# Reshaping an antibody against a fungal arsenate reductase

The target is an arsenate reductase from the fungal family Mortierellaceae, or possibly one domain of it. The binding site is a mostly helical patch with loops alongside, and the binder is an antibody Fv.

Target sequence: MKPPMITIYHNPRSAVSREALRLLKQASTHQVFRVDLVQNITESPTAAQVTAICGYLGKGVPERGARMLLVPEARMAHTVAQAIEAIQADPTFLKKPLLVNWVQSRAVIADPPYIVKDFVKGVGLKAGNQ

Starting antibody: VH: DVQLQESGPSLVKPSQTLSLTCSVTGDSVTSNAWSWIRKFPGNRLEYMGYVSRSGRTGYNPSLKSRISITRDTSKNQYYLDLNSVTTEDTATYYCANWYNDYWGQGTLVTVSA VL: DIVLTQSPATLSVTPGNSVSLSCRASQSVLNLLHWYQQKSHESPRLLIKYASERLSGIPSRFRGRGRGTRFRLSINSVETEDFGMYFCQQRFDFPRTFGGGTKLEIK

Predicted starting complex, target first:
Amino acid sequence: MKPPMITIYHNPRSAVSREALRLLKQASTHQVFRVDLVQNITESPTAAQVTAICGYLGKGVPERGARMLLVPEARMAHTVAQAIEAIQADPTFLKKPLLVNWVQSRAVIADPPYIVKDFVKGVGLKAGNQ
Amino acid sequence: DVQLQESGPSLVKPSQTLSLTCSVTGDSVTSNAWSWIRKFPGNRLEYMGYVSRSGRTGYNPSLKSRISITRDTSKNQYYLDLNSVTTEDTATYYCANWYNDYWGQGTLVTVSA
Amino acid sequence: DIVLTQSPATLSVTPGNSVSLSCRASQSVLNLLHWYQQKSHESPRLLIKYASERLSGIPSRFRGRGRGTRFRLSINSVETEDFGMYFCQQRFDFPRTFGGGTKLEIK
Repeated sequence: MKPPMITIYHNPRSAVSREALRLLKQASTHQVFRVDLVQNITESPTAAQVTAICGYLGKGVPERGARMLLVPEARMAHTVAQAIEAIQADPTFLKKPLLVNWVQSRAVIADPPYIVKDFVKGVGLKAGNQ
Repeated sequence: DVQLQESGPSLVKPSQTLSLTCSVTGDSVTSNAWSWIRKFPGNRLEYMGYVSRSGRTGYNPSLKSRISITRDTSKNQYYLDLNSVTTEDTATYYCANWYNDYWGQGTLVTVSA
Repeated sequence: DIVLTQSPATLSVTPGNSVSLSCRASQSVLNLLHWYQQKSHESPRLLIKYASERLSGIPSRFRGRGRGTRFRLSINSVETEDFGMYFCQQRFDFPRTFGGGTKLEIK
């Protein structure tokens, strides 16, 4: 059985994002999960992925997720459709660090970075101890 | 108010590069994303590509590596270059903003020997 | 690429009557579907954004509805200035794609 995976959309020029990545990697040595690192500044989620992330971030209120997903420079975007178009136009509008667990349908903006510790609770292959 | 105006040749020979200019007034070419769209004879519209605020480009795969979209901030213009044209590239070419609520008037480009 | 199928291809109507134009997407595009009008020798004009949001200055006789794969543009009491081509456009996935158009013409 393959270990679960957590995707991090990372900004290497951000101290917050670097600390989030360090905490995530540290957790992955203890909790047997993989880290999918996305750090190319021009690499962005697809329209389908943005839709899912908005649902995850907003915890069933996708418009809340759309507002959380975007940097302040894109704050005129209030709907999922507007977030998709904003990120397509400029991938740097995606707020980072963003953590996504696709299998568990969860996402978080890891700012402040200690949010990573809560996000990874219970992630990993632990026999009989879940 | 944003205005867009296409300019360039109306006749291009096969195998040559089609080069068009879009002049933008009422907005800065670097504060938005900008598109090229064309309309073929028979009323078929094709989204060709865009250049983003940061200078990133996105191109329709149907044009493969033939297309280039660039801009010149000092002239407040952006450009379309389409290489290796054929008669199938005969169309009316439009520039438009990212949201496609502002369009140029369009320019007909005929590709023929 | 996401394919948009518009029907009918041609719609003949007497002014004063109402019409409905169809646009069907090959996969869900949520509400990222725009409607354009293009009259002879003019540039496309955006009428409806995001399936149902009329742009400022567009007459209230134009109404868009739909979500997912099925969309309609209604024109109540068609006026002579409404004749021309109508296109839908999806903006969900790149490249953006257009439908083949519906020609609205006088009966």

All structures and binding outcomes here are predictions, with no experimental measurements behind them. Heavy and light chain residues carry the prefixes H: and L:, target residues have none, and numbering runs sequentially along each chain.

In the starting model, L:R91 and L:R96 formed salt bridges with E85, and L:Y50 hydrogen-bonded to it. H:Y50 and the backbone of L:F92 hydrogen-bonded to Q88, while H:W98 rested against Q88 and A89. Each variant was built on, and compared with, the best design so far, called the reference.

## L:R91K and L:F92L

Bearing the L:R91K and L:F92L substitutions, the binder was predicted to bind far less strongly. In CDR-L3, L:R91 had paired with E85, and the L:F92 ring had covered A47 and A48. The variant could not be placed reliably, leaving its contacts unknown. Lysine preserves the charge but changes the hydrogen-bonding geometry, and leucine lacks a flat ring, so either could have been responsible.

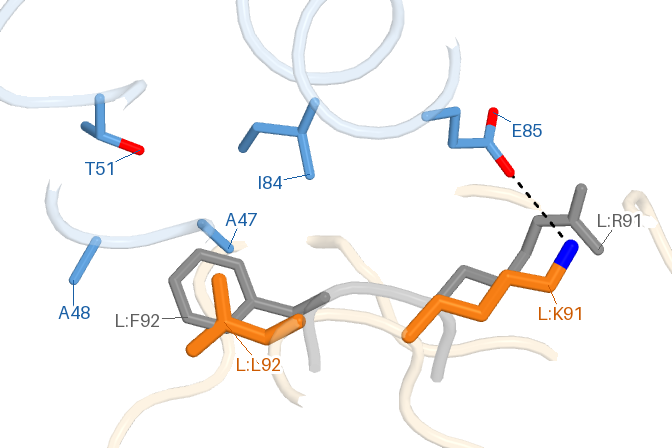
L:R91K and L:F92L near A47, A48, I84 and E85, with old side chains gray, new ones orange and target residues blue. Dashes in these pictures mark polar contacts in a single prediction; only those that persist from model to model count as bonds in the text.

## H:Y50W and L:R91A

H:Y50W and L:R91A rendered the binder far less potent in the prediction. No dependable complex emerged. Tryptophan in CDR-H2 removed the hydroxyl that had reached the Q88 backbone and added bulk, while alanine left position L:91 without a polar side chain for E85. Both are plausible costs, but they could not be separated.

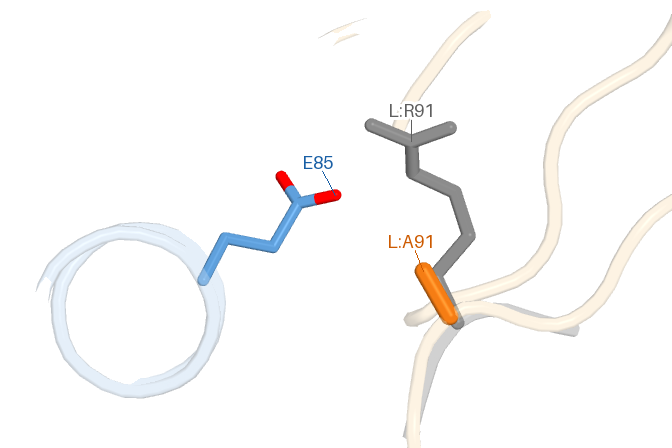
L:R91A beside E85.

## H:R56F and L:F92W

Here's what H:R56F and L:F92W did: they raised predicted affinity. H:R56 in CDR-H2 had only grazed T42 and P91, whereas phenylalanine lay against I41, T42, P91 and T92. L:W92 retained the contacts with A47, A48 and Q88 and also reached I84. Both rings probably helped by covering nonpolar surface.

Elsewhere, H:S54 gained hydrogen bonds to D90 and H:Y50 settled against A89, although L:L30 lost touch with T51. This variant became the reference.

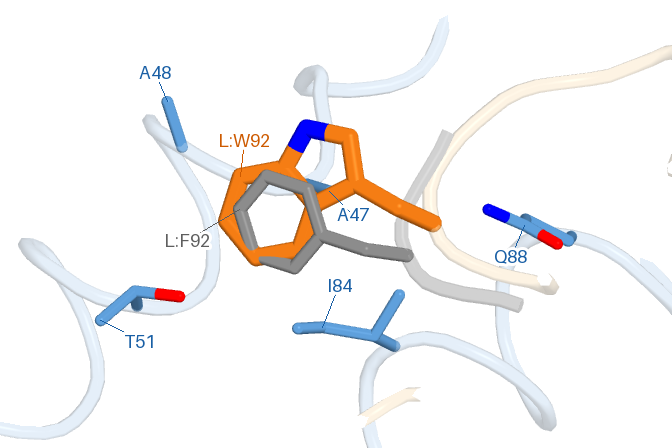
L:F92W among A47, A48, I84 and Q88.

## H:F56M and L:N31W

Introducing H:F56M and L:N31W decreased the binder's predicted affinity. Methionine still met T42 and P91 but gave up I41 and T92, suggesting that a flexible chain covered this surface less well than a ring. In CDR-L1, L:N31 had merely brushed A81. Tryptophan packed against V80 and A81, but L:Y50 lost its contact with Q82. The added packing apparently did not offset the losses.

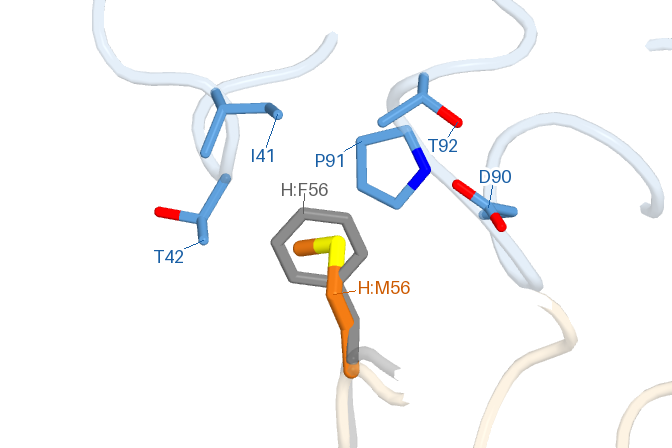
H:F56M beside I41, T42, P91 and T92.

## L:N31L and L:W92V

Binding was modelled for L:N31L and L:W92V, which together hurt it. Leucine made no lasting contact where asparagine had skimmed A81. L:V92 kept the backbone hydrogen bond to Q88 but lost the packing against A47, A48 and I84. Valine was probably too short to span that surface, making it the likelier culprit.

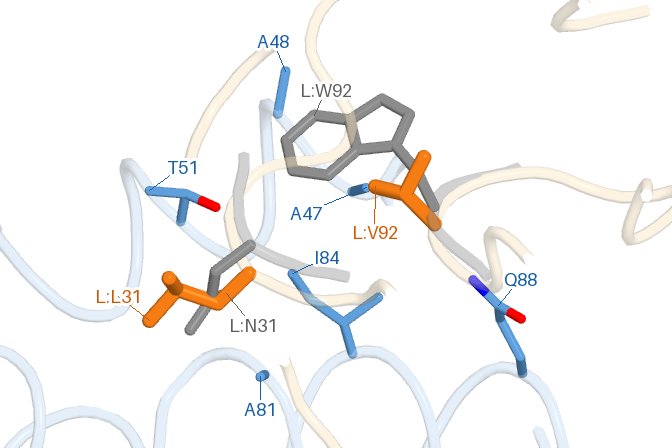
L:N31L and L:W92V with A47, A48, A81, I84 and Q88.

## L:Y50E and L:D93L

With L:Y50E and L:D93L made, predicted recognition of the target deteriorated sharply. The variant's placement was too uncertain to interpret. L:Y50 in CDR-L2 had lain along A81, Q82 and E85 and hydrogen-bonded to E85, while L:D93 had hardly reached Q88. Replacing the ring with a carboxylate near the negatively charged E85 seems the more probable cause.

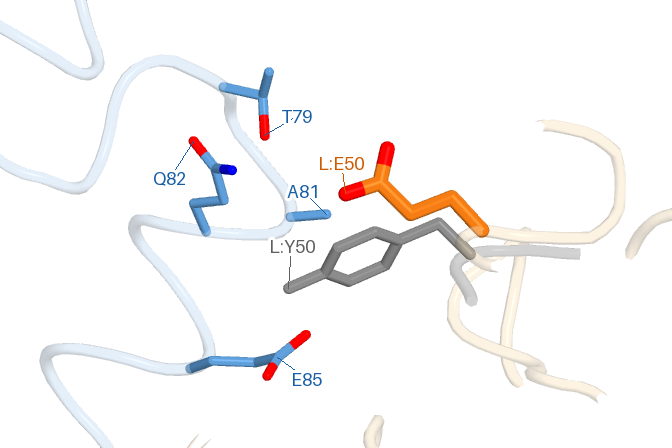
L:Y50E near A81, Q82 and E85.

## L:Y50L and L:W92V

Bearing L:Y50L and L:W92V, the binder was expected to bind far less strongly. No credible binding arrangement was found. Leucine could not supply tyrosine's hydrogen bond to E85, and valine again removed the large ring over A47, A48 and I84. L:W92V had done less damage when paired with L:N31L, which suggests that losing L:Y50 was costly even without introducing a charge.

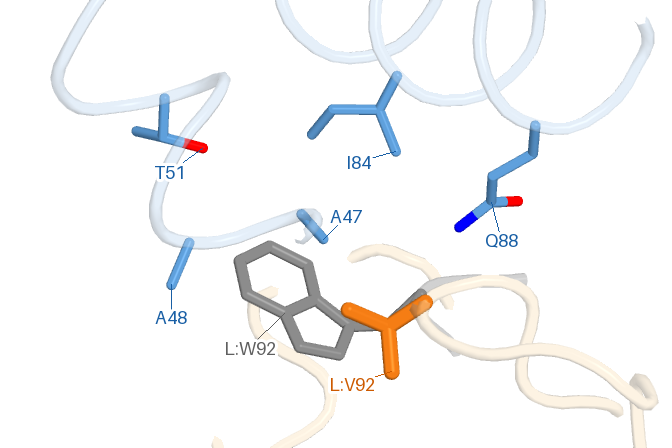
L:W92V near A47, A48, I84 and Q88.

## H:S52D and H:W98L

H:S52D and H:W98L rendered the binder far less potent by prediction. H:S52 in CDR-H2 had hydrogen-bonded to D90, and an aspartate there would be expected to repel that residue. Leucine also took away the CDR-H3 ring that had rested on Q88 and A89. Without a trustworthy model of the complex, neither explanation could be checked.

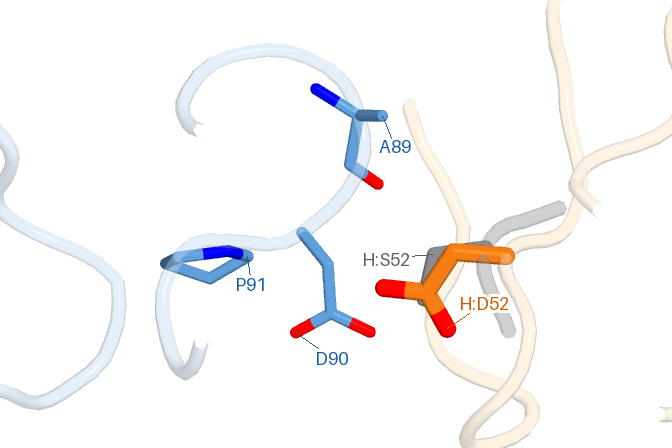
H:S52D near A89, D90 and P91, with the variant laid onto the reference's pose.

## H:W98F and L:F94P

Here's what H:W98F and L:F94P did to the binder: they raised its computed affinity. Phenylalanine maintained the packing on Q88 and A89, so a smaller ring appeared sufficient. L:F94 had made no persistent target contact, while proline lightly touched Q88 and may have stiffened CDR-L3.

Around E85, L:L32 gained packing and L:H34 a hydrogen bond, while the L:R96 salt bridge disappeared. Neither substitution could be credited alone, and both went into the new reference.

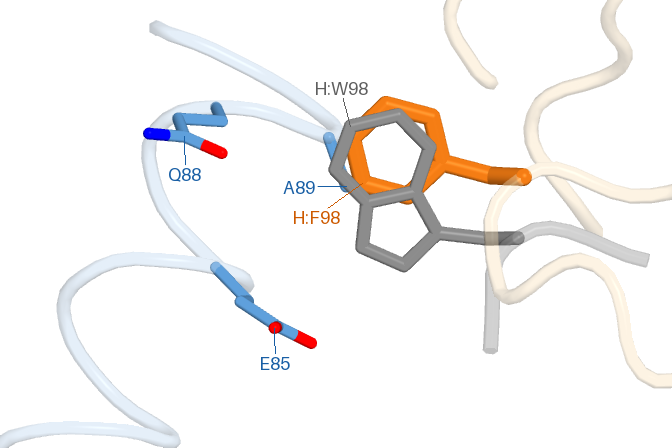
H:W98F beside E85, Q88 and A89.

## H:A33G and L:W92Q

Introducing H:A33G and L:W92Q greatly decreased predicted affinity. The new contacts could not be established, because the complex was too uncertain. H:A33 in CDR-H1 had only skimmed A89, though glycine may have loosened that loop. Polar glutamine was probably a poor replacement for the ring covering A47, A48 and I84, in keeping with the leucine and valine variants at L:92.

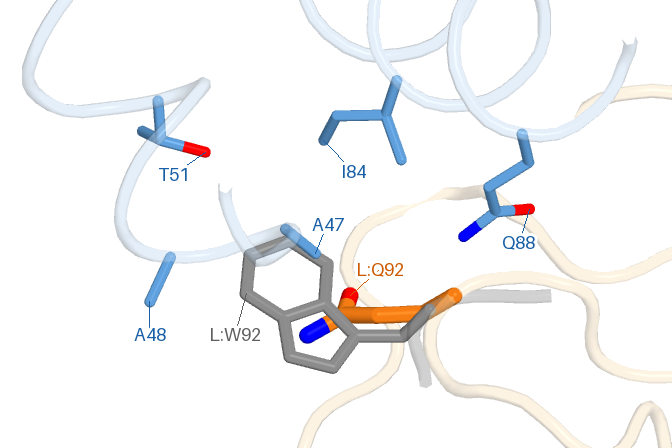
L:W92Q near A47, A48, I84 and Q88.

## L:L30Q and L:R91S

Binding was computed for L:L30Q and L:R91S, which together helped it. Glutamine in CDR-L1 just reached T51, where leucine no longer made steady contact. L:S91 exchanged arginine's salt bridge for a hydrogen bond to E85, while keeping the packing on E85 and a backbone hydrogen bond to Q88. L:R96 regained its salt bridge, and H:Y99 now packed against E85 as L:L32 lost that contact.

Position L:91 therefore did not seem to need a positive charge. Serine may have made room for its neighbors while still offering a hydroxyl, which the earlier lysine and alanine lacked. This variant became the reference.

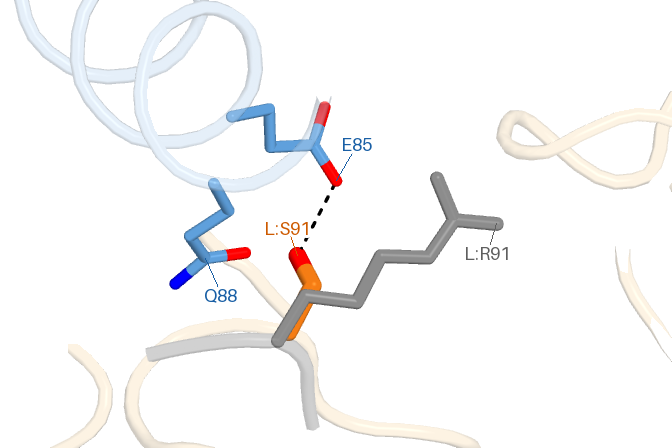
L:R91S beside E85 and Q88.

## L:Y50D and L:D93N

Once L:Y50D and L:D93N were made, modelled recognition of the target deteriorated badly. Aspartate replaced tyrosine's packing and hydrogen bond with a negative charge close to E85. L:S91 also lost its contacts with E85, and the L:R96 salt bridge broke. Position L:93 only traded a faint contact with Q88 for one with A47. Repulsion and the missing ring probably disrupted the network around E85, consistent with the earlier glutamate variant.

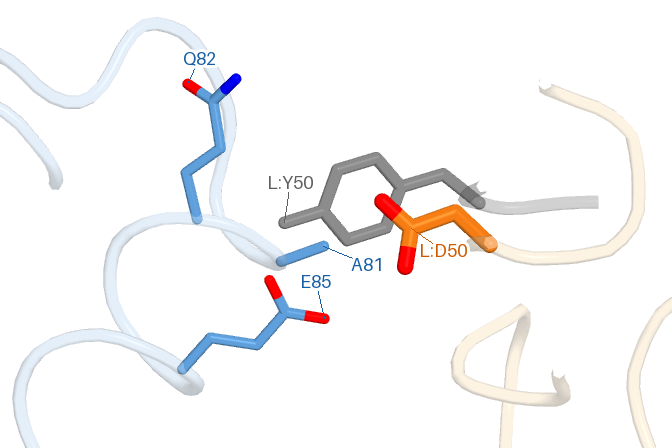
L:Y50D beside A81, Q82 and E85.

## H:Y99M and L:S91P

Bearing H:Y99M and L:S91P, the binder was predicted to bind less strongly. Methionine in CDR-H3 packed against E85 as tyrosine had. Proline preserved the packing on E85 and the backbone hydrogen bond to Q88, but could not donate a hydrogen bond to E85. That loss is the most visible explanation, though methionine may have contributed.

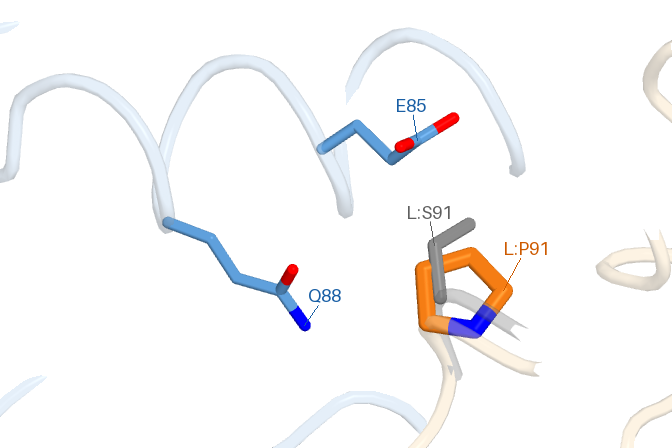
L:S91P beside E85 and Q88.

## L:Q30Y and L:N31E

L:Q30Y and L:N31E rendered the binder less potent in the model. Tyrosine found no stable contact where glutamine had grazed T51. Glutamate packed against A81, which asparagine had only brushed, while H:Y99 lost its contact with E85. An extra negative charge may suit this acidic site poorly, but the contacts did not clearly explain the decline.

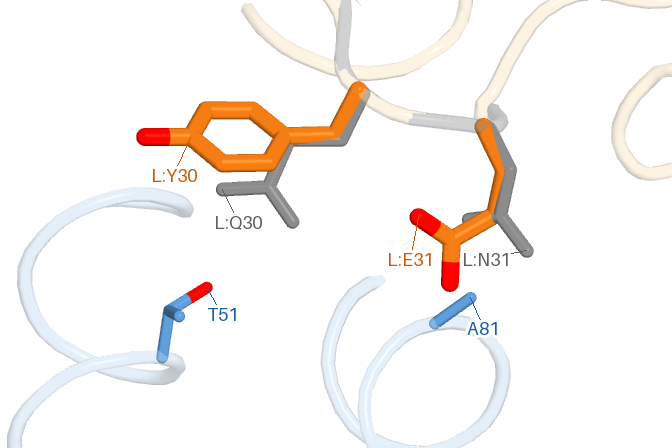
L:Q30Y and L:N31E near T51 and A81.

## The final design

The best design carried H:R56F, H:W98F, L:L30Q, L:R91S, L:F92W and L:F94P. It was predicted to bind far better than the starting antibody, with a confidently modelled interface.

Final sequence: VH: DVQLQESGPSLVKPSQTLSLTCSVTGDSVTSNAWSWIRKFPGNRLEYMGYVSRSGFTGYNPSLKSRISITRDTSKNQYYLDLNSVTTEDTATYYCANFYNDYWGQGTLVTVSA VL: DIVLTQSPATLSVTPGNSVSLSCRASQSVQNLLHWYQQKSHESPRLLIKYASERLSGIPSRFRGRGRGTRFRLSINSVETEDFGMYFCQQSWDPPRTFGGGTKLEIK

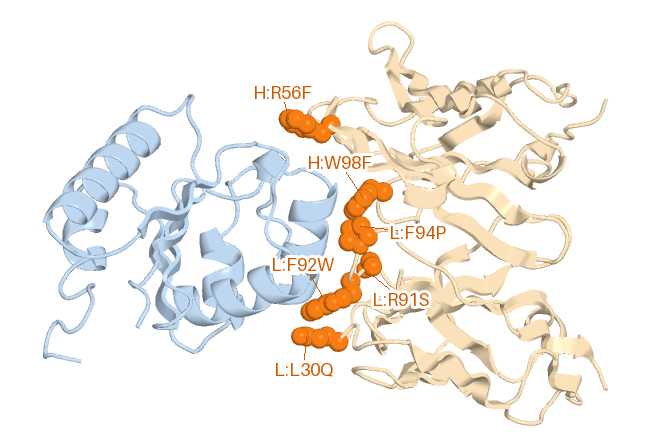
The whole final complex, with the target pale blue, the binder pale orange and side chains that differ from the start as orange spheres.

## What this target wants

The predictions favor surrounding E85 with complementary partners: tyrosine at L:50, hydrogen bonds from L:H34 and the small L:S91, a positive charge at L:R96, and packing from H:Y99. D90 is served by the serines H:S52 and H:S54, with H:R53 lying against D90 and F93. Q88 is held by hydrogen bonds from H:Y50 and the backbone at L:91 and L:92.

For the nonpolar surfaces, the predictions favor aromatic rings: tryptophan at L:92 over A47, A48 and I84, phenylalanine at H:56 over I41, T42 and P91, and phenylalanine at H:98 against Q88 and A89.

They disfavor acidic side chains facing E85 or D90, nonaromatic replacements for those rings or for L:Y50, and added bulk at L:30 or L:31. Because substitutions were always paired, these preferences remain inferences about the individual positions.